# Designing a minibinder against Imm6

A single tyrosine, the only one in its chain, sits on a helix at the site studied here, with leucines and charged residues nearby. The target is the immunity protein Imm6 from Nakamurella, or possibly one domain of it, and the binder is a helical miniprotein of 77 residues. All structures and outcomes here are computed rather than measured.

Target sequence: MGATGTGIFENDDALAFLGQLRDADPKAVGDMVSGALRAVAQSEDGLEPAEVSRALVALALLLSAFEPDVLGTAPDSTDLLAWFADLEIELNPARRQVATGAVNRIVLVDDNEWIGQWTGTGQLAEALAPVYRLRDVLADSASDE

Starting binder: SMEERIAKLVIESLKDFAEFLREVPVSEELKKEKFSRQVELLAEIALHARSEEEAKSFIERLYESAVKTVRKKAAEQ

Predicted starting complex, target first:
Amino acid sequence: MGATGTGIFENDDALAFLGQLRDADPKAVGDMVSGALRAVAQSEDGLEPAEVSRALVALALLLSAFEPDVLGTAPDSTDLLAWFADLEIELNPARRQVATGAVNRIVLVDDNEWIGQWTGTGQLAEALAPVYRLRDVLADSASDE
Amino acid sequence: SMEERIAKLVIESLKDFAEFLREVPVSEELKKEKFSRQVELLAEIALHARSEEEAKSFIERLYESAVKTVRKKAAEQ
Repeated sequence: MGATGTGIFENDDALAFLGQLRDADPKAVGDMVSGALRAVAQSEDGLEPAEVSRALVALALLLSAFEPDVLGTAPDSTDLLAWFADLEIELNPARRQVATGAVNRIVLVDDNEWIGQWTGTGQLAEALAPVYRLRDVLADSASDE
Repeated sequence: SMEERIAKLVIESLKDFAEFLREVPVSEELKKEKFSRQVELLAEIALHARSEEEAKSFIERLYESAVKTVRKKAAEQ
């Protein structure tokens, strides 16, 4: 896949954030993941593509504990999965709340430049499909208690 | 069926949005752009809604957000 694909990891912002997470102090990764989600969930301004991409990466990483295939398009996804699993970052109730807020905000169209980049291109459905899949995995993971 | 009921909600919302666009003082080019975008996004909601209640909620939020955006653009002109 090229750097300009529609998948969650098929863009420079997502890959840059992955690099930042992998380079960070392991003890800081949980806060970085939560912070990326919070930036979108609690935004009072318009959403830019970079912050949406970071939130989607964060969401996919947290949900990989329940459905590893969400990382399937990431570079070296097996290694990525193992690395994140070793950090033991849980989708606790607080993270679940902010993750739910983030995904719901992303699919809302107003003041969302990430959505805007896909409208009128013929690629909106393709770009949104993995986002809706993450929403569904998030909802289903709560049922698994 | 749930799909038929959601489709009716989408159609009604789209009719309401078309009527709103008729009244707002923005260019015809912007009206066509916003209508096309609205159709595209309503279709995604309909395809991915897990219940009629969820669809209705998202359709209402989308409508309110779209109207706010168009009114902001009208005020900036």

Each step mutates the current lead, meaning the best design so far, and is judged against it. Residues numbered up to 77 below are the binder's, and those above 100 are the target's.

Step 1. Q: The starting binder has no reliable pose, so its Glu23 and Glu44 have no assignable contacts. Are E23K and E44I affinity-enhancing, affinity-reducing or neutral? A: Strongly enhancing, by prediction, and this variant becomes the current lead. Ile44, on binder helix 2, nestles against the target's Leu124, Ala125, Leu128 and Tyr132, while Lys23, on helix 1, makes no lasting contact. Replacing a charge with a hydrophobic side chain plausibly suits this nonpolar patch, though neither mutation is tested alone.

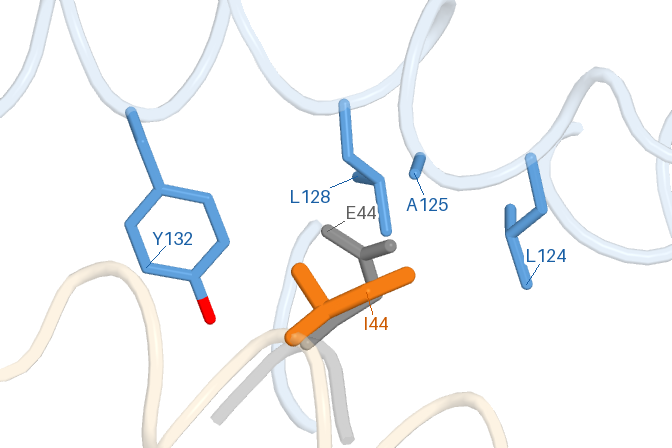
E44I, with the old side chain in gray, the new one in orange, and target Leu124, Ala125, Leu128 and Tyr132 in blue. Dashes in these pictures mark polar contacts in a single prediction; the text follows the consensus of the predictions, so the two can differ.

Step 2. Q: On binder helix 3, Ala66 rests against target Asp110 and Lys72 grazes Asp111. How does a variant with A66G and K72Q compare with the current lead? A: It probably falls far short. Gly66 only brushes Asp110, Gln72 still grazes Asp111, and binder Thr69 loses its packing against Asp110. Glycine may both remove useful surface and loosen the helix.

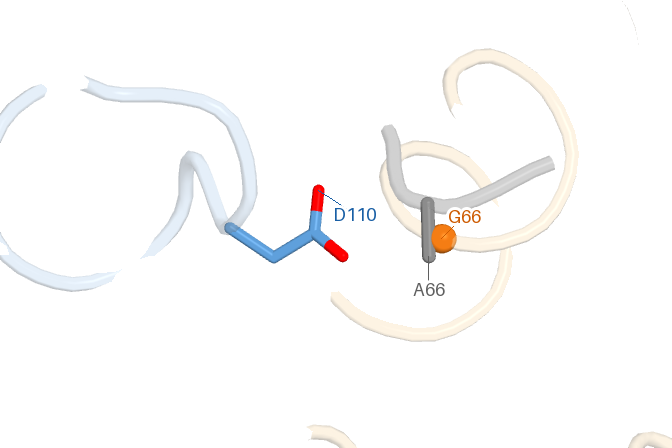
A66G beside target Asp110.

Step 3. Q: Binder Glu54, on helix 3, forms a salt bridge with target Arg135, and Ala66 touches Asp110. Are E54W and A66V harmful or helpful to the complex? A: Very harmful, the prediction says. No dependable pose remains, so contacts cannot explain the result. Losing a charge pair and placing a beta-branched valine in a helix are both possible costs.

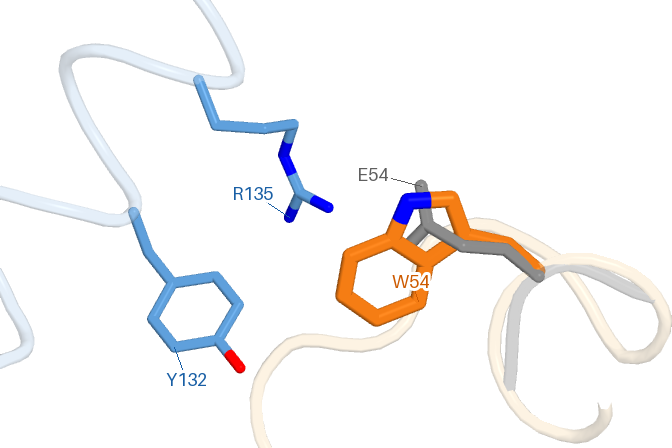
E54W overlaid on the earlier pose, near target Tyr132 and Arg135.

Step 4. Q: Binder Glu54 pairs with target Arg135, and Leu62, further along helix 3, lies against Leu108. Is binding worse or better with E54A and L62N? A: Predicted binding is much worse. Ala54 has no stable partner, Asn62 only skims Leu108 and Val109, and Thr69 no longer packs against Asp110. The missing salt bridge and a polar amide facing nonpolar residues could each contribute.

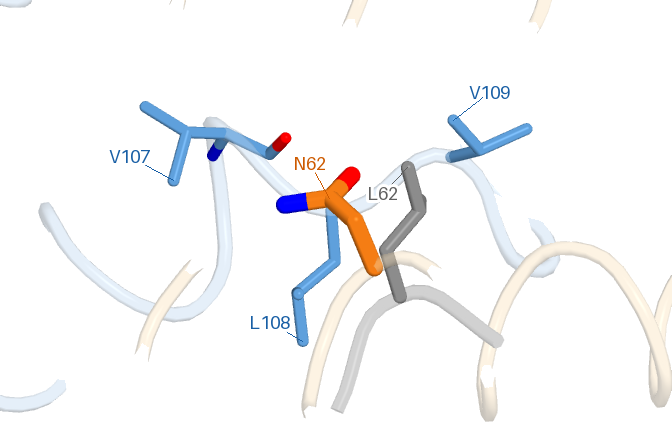
L62N with target Val107, Leu108 and Val109.

Step 5. Q: On binder helix 2, Glu40 leans on target Leu124, while His48 meets Tyr132 and hydrogen-bonds through its backbone to Arg135. Would you keep or drop E40Y with H48M? A: Drop the pair; modelled binding suffers badly. The variant cannot be placed with confidence. Perhaps methionine is a poor substitute for a flat ring beside Tyr132, or Tyr40 is too bulky.

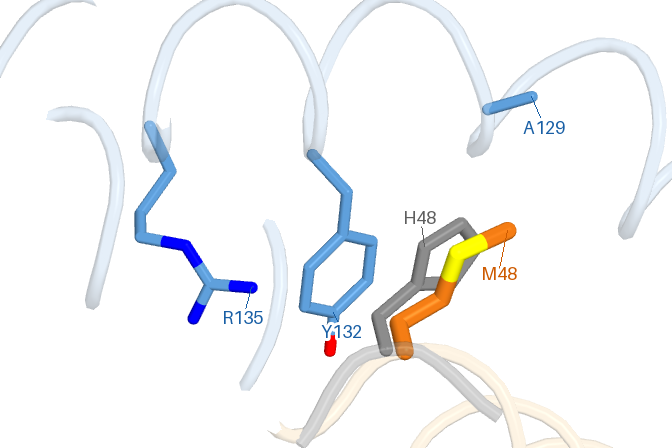
H48M with target Ala129, Tyr132 and Arg135.

Step 6. Q: Binder Arg37, on helix 2, hydrogen-bonds to the backbone of target Asn112 and touches Thr119, while Leu62 contacts Leu108. Are R37Q and L62I likely to hurt the interaction? A: Yes, they are predicted to hurt it greatly. Gln37 keeps only Thr119, and Ile62 just grazes Val109. Binder Leu41 trades Ile115 for Val109, Phe58 leaves Asn104, and Lys34 loses its salt bridge to Asp110. Since isoleucine is as greasy as leucine, shape may matter at position 62, though glutamine's shorter reach could also be responsible.

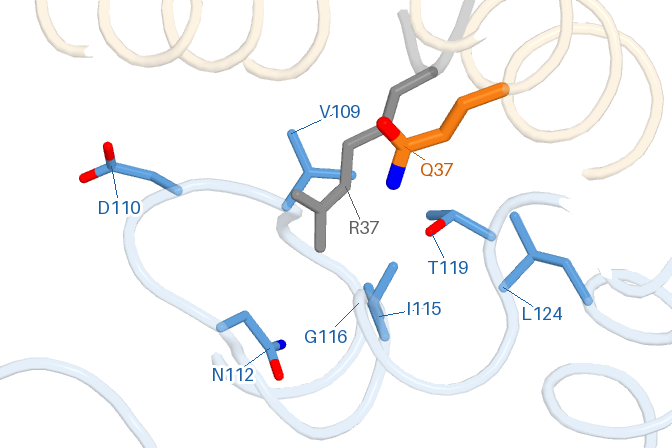
R37Q among target Asp110, Asn112, Ile115 and Thr119.

Step 7. Q: Binder Glu40 contacts target Leu124, and His48 contacts Tyr132 and Arg135. Would you class E40I with H48I as raising, lowering or preserving affinity? A: As sharply lowering predicted affinity. There is no trustworthy pose to inspect. Together with step 5, this suggests that adding hydrophobic side chains around the Ile44 patch is not enough to make a fit.

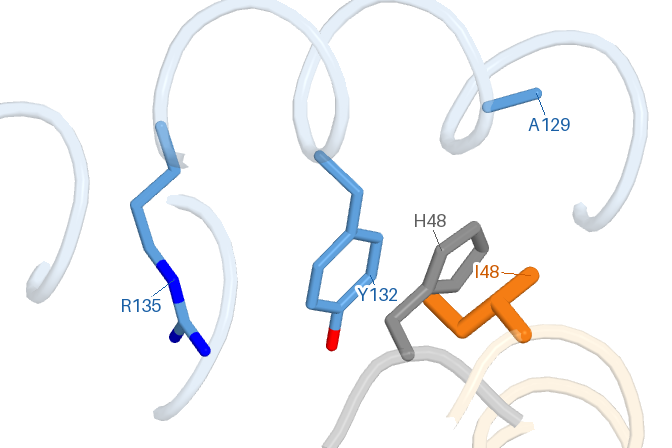
H48I with target Ala129, Tyr132 and Arg135.

Step 8. Q: Arg50, in a binder loop, forms salt bridges with target Asp136 and Asp140 while lying against the like-charged Arg135. Ser65, on helix 3, hydrogen-bonds to the backbone of Asp110. How do R50M and S65V measure up to the current lead? A: They probably underperform it by a wide margin, and no clear pose emerges. Neither new side chain can make those polar bonds, a likely cost.

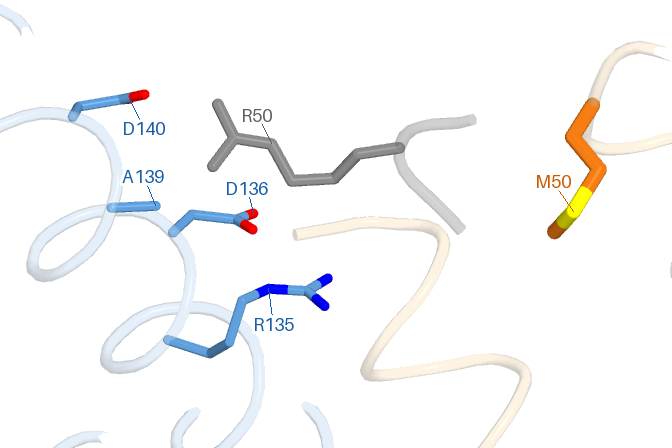
R50M overlaid on the earlier pose, near target Arg135, Asp136 and Asp140.

Step 9. Q: Binder Arg50 still pairs with target Asp136 and Asp140, and Ser65 with the Asp110 backbone. Do R50F and S65D help or harm the complex? A: They are expected to harm it severely. The binder's placement becomes uncertain. On chemical grounds, phenylalanine offers the two acids no countercharge, and Asp65 might repel Asp110.

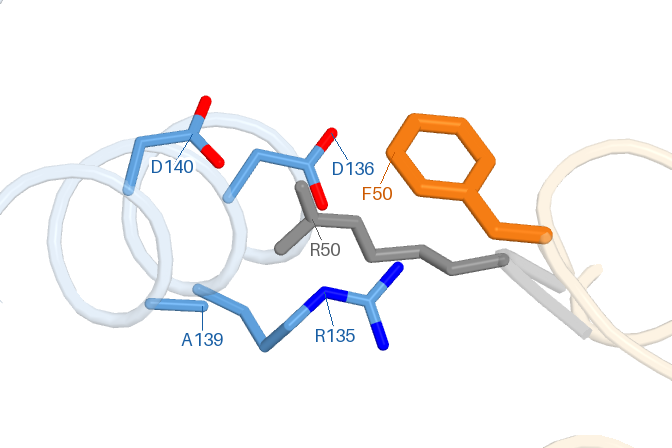
R50F overlaid on the earlier pose, near target Arg135, Asp136 and Asp140.

Step 10. Q: Binder Arg37 reaches target Asn112 and Thr119, and Glu54 pairs with Arg135. Is binding better or worse with R37Y and E54K? A: Far worse in the computation, with no reliable pose. Lys54 would bring a positive charge toward Arg135, and a stiff tyrosine may not reproduce arginine's backbone hydrogen bond.

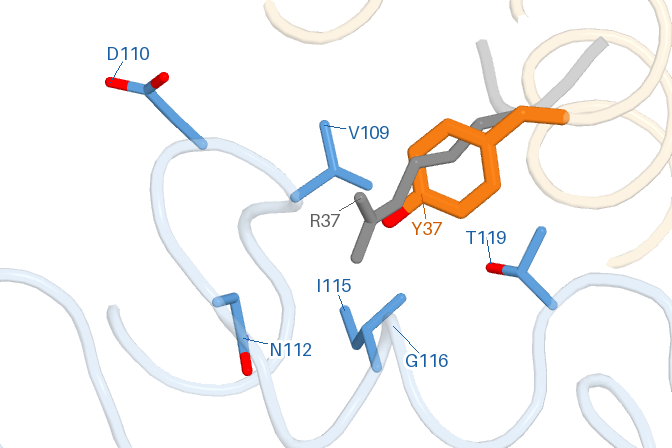
R37Y among target Asp110, Asn112, Ile115 and Thr119.

Step 11. Q: Binder Ile44 covers target Leu124, Ala125, Leu128 and Tyr132, while Thr69, on helix 3, touches and hydrogen-bonds to Asp110. Should I44A with T69E be kept or dropped? A: Dropped; predicted binding falls steeply. Ala44 reaches only Tyr132, and Glu69 merely brushes Val109. Binder Arg37 and Leu41 pick up Val109 and Lys68 picks up Asp110, but other contacts go, including the Lys34 salt bridge. Alanine probably underfills the nonpolar patch, and glutamate probably sits poorly near Asp110.

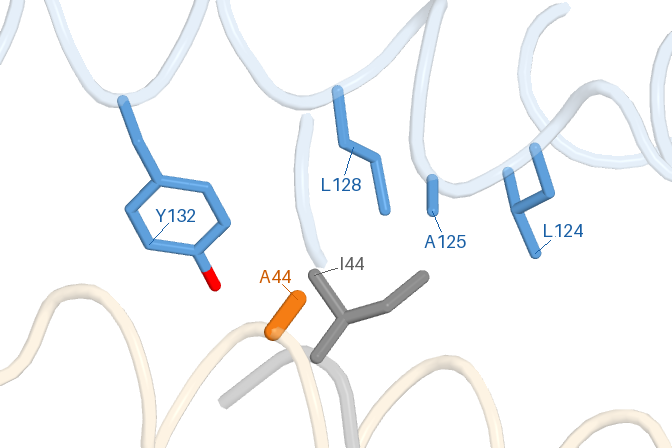
I44A facing target Leu124, Ala125, Leu128 and Tyr132.

Step 12. Q: Ser27, in a binder loop, has no persistent target contact, and Arg61, on helix 3, lies against target Leu108. Could you say whether S27P and R61Q are likely to hurt the interaction? A: They should actually help, according to the prediction, and both join the current lead. Pro27 also lacks a steady partner and Gln61 still meets Leu108, so the contacts do not explain the gain. Proline might stiffen the loop, and position 61 apparently needs no charge.

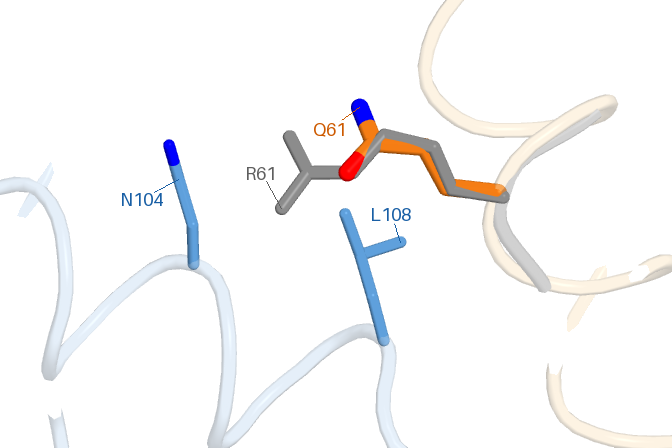
R61Q beside target Asn104 and Leu108.

Step 13. Q: Binder Gln61 rests on target Leu108, and Thr69 hydrogen-bonds to Asp110. Do Q61M and T69I enhance affinity, reduce it or leave it alone? A: They greatly reduce predicted affinity, and no convincing pose is found. Isoleucine keeps threonine's branching but lacks its hydroxyl, so the hydrogen bond is a suspect, although Met61 may share the blame.

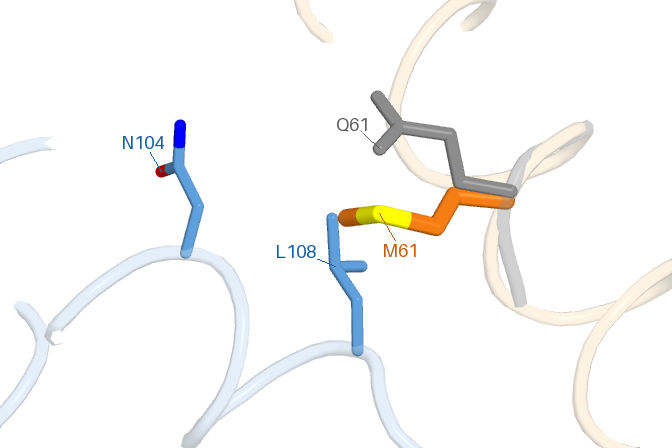
Q61M overlaid on the earlier pose, beside target Asn104 and Leu108.

Step 14. Q: Binder Arg50 bridges to target Asp136 and Asp140, while Ser65 touches Val109 and bonds to the Asp110 backbone. How does R50I with S65M fare against the current lead? A: It probably does far worse. The pose is too uncertain to read, but as in step 8, nonpolar replacements would forfeit polar bonds at both ends of the site.

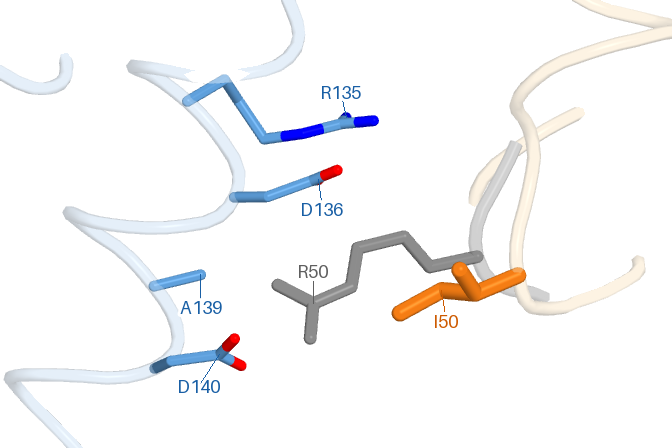
R50I overlaid on the earlier pose, near target Arg135, Asp136 and Asp140.

Step 15. Q: On binder helix 3, Phe58 sits against target Leu108 and Ala66 against Asp110. Are F58D and A66Y harmful or helpful? A: Helpful, as modelled, and both enter the current lead. Asp58 still touches Leu108 and adds a salt bridge to Arg135, while Tyr66 lies against Asp110. Binder Ile45 gains packing with Leu108 and Arg50 with Asp136. Meanwhile Glu54 comes near the like-charged Asp136, Arg37 loses a hydrogen bond to the Asp110 backbone, and Leu41 eases off Ile115 and Leu124. The new charge pair, tyrosine's broader surface or both may outweigh those costs.

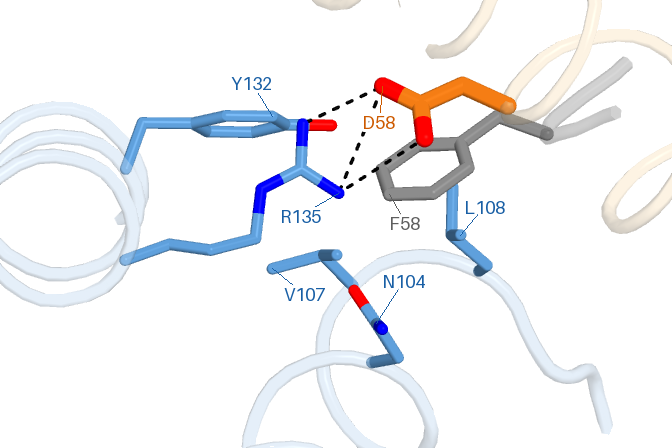
F58D among target Leu108, Tyr132 and Arg135.

Step 16. Q: Binder Leu41, on helix 2, now only grazes target Leu124 and Leu128, while Arg50 pairs with Asp136 and Asp140. Is binding worse or better with L41A and R50H? A: It is predicted to be worse. Ala41 has no lasting contact. His50 touches and hydrogen-bonds to Asp136 but forms neither salt bridge, although Glu54 regains its own with Arg135. Shorter and mostly uncharged, histidine probably replaces arginine only in part, and trimming Leu41 may also cost something.

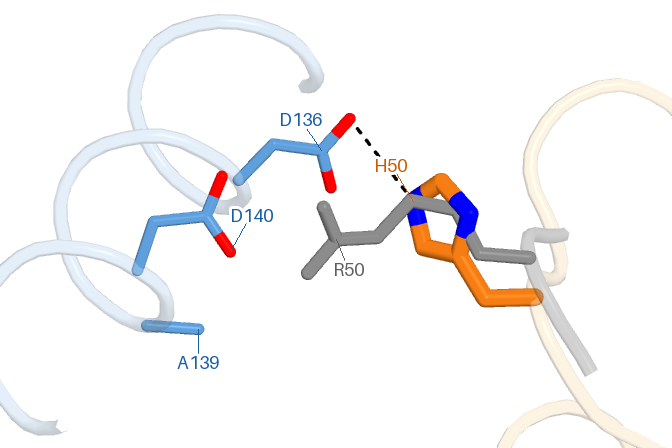
R50H with target Asp136, Ala139 and Asp140.

Step 17. Q: Binder Ser65 touches target Val109, and both it and Thr69 hydrogen-bond to Asp110. Would you keep S65R with T69I or drop it? A: Drop it; computed binding suffers greatly. Arg65 forms a salt bridge with Asp110 and meets Leu108, but also presses against the positive Arg105. Ile69 touches Asp110 and Asp111 without a hydrogen bond. Binder Lys34 switches from Asp110 to Asp111, which the like-charged Glu33 also approaches. The new salt bridges seem a poor exchange for two small, well-placed hydroxyls.

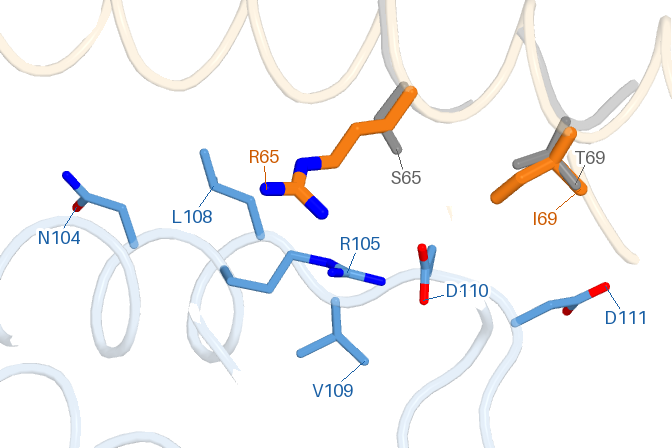
S65R and T69I near target Arg105, Leu108, Asp110 and Asp111.

Step 18. Q: Binder Arg37 now only brushes target Asp110, Gly116 and Thr119, and Leu62 rests on Leu108. Are R37E and L62Y likely to hurt the interaction? A: Yes, a large loss is predicted. Glu37 touches Thr119, while Tyr62 meets Val109 and hydrogen-bonds to Tyr132 and the Val107 backbone. Binder Leu41 and Tyr66 gain packing, but Ile44 loses Leu124, Ile45 loses Leu108, and Lys34 loses Asp110. The larger ring may shift the binder out of register, and Glu37 may be unwelcome near the acidic loop.

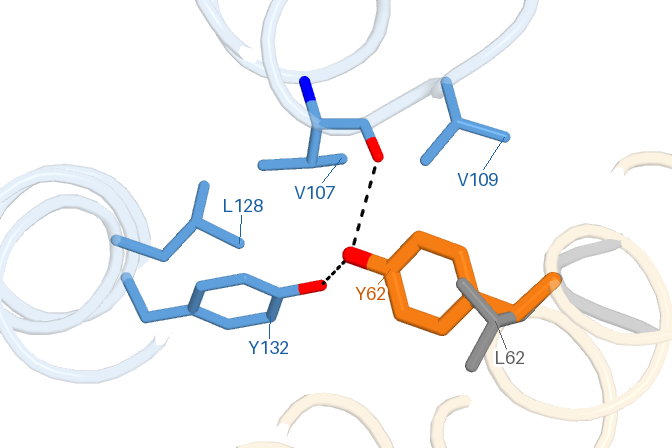
L62Y, with the old binder overlaid on the new pose, among target Val107, Val109, Leu128 and Tyr132.

The best design overall comes from step 15. It carries E23K, S27P, E44I, F58D, R61Q and A66Y, has a confidently modelled interface, and is predicted to bind far better than the start.

Final binder: SMEERIAKLVIESLKDFAEFLRKVPVPEELKKEKFSRQVELLAIIALHARSEEEAKSDIEQLYESYVKTVRKKAAEQ

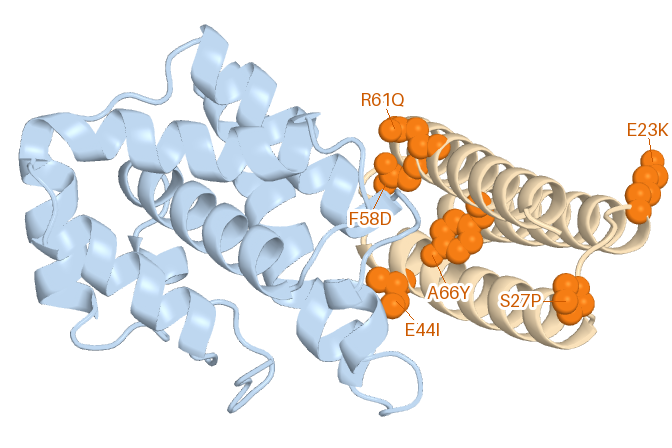
The final complex, with the target in pale blue, the binder in pale orange and the side chains that differ from the start as orange spheres.

What does this target want from a binder? Because the mutations come in pairs, each preference is an inference. The predictions favor a nonpolar center, with binder Ile44 covering target Leu124, Ala125, Leu128 and Tyr132, flanked by Glu40 on Leu124 and the His48 ring on Ala129 and Tyr132. Target Leu108 is surrounded by binder Ile45, Asp58, Gln61 and Leu62, with leucine's size and shape apparently preferred at 62.

Around that center, the predictions favor matched polar groups. At one end, a long positive side chain at binder position 50 reaches target Asp136 and Asp140, and an acid at 58 pairs with Arg135. At the other, target Asp110 receives a salt bridge from Lys34, hydrogen bonds from small hydroxyl residues at 65 and 69, and packing from Tyr66. The predictions disfavor variants that shrink Ile44, replace Glu40 and His48 with greasier residues, remove the charge at 50 or give up either hydroxyl. Every tested variant that replaces Arg37, Glu54 or Leu62 also fares poorly, even when it gains new contacts.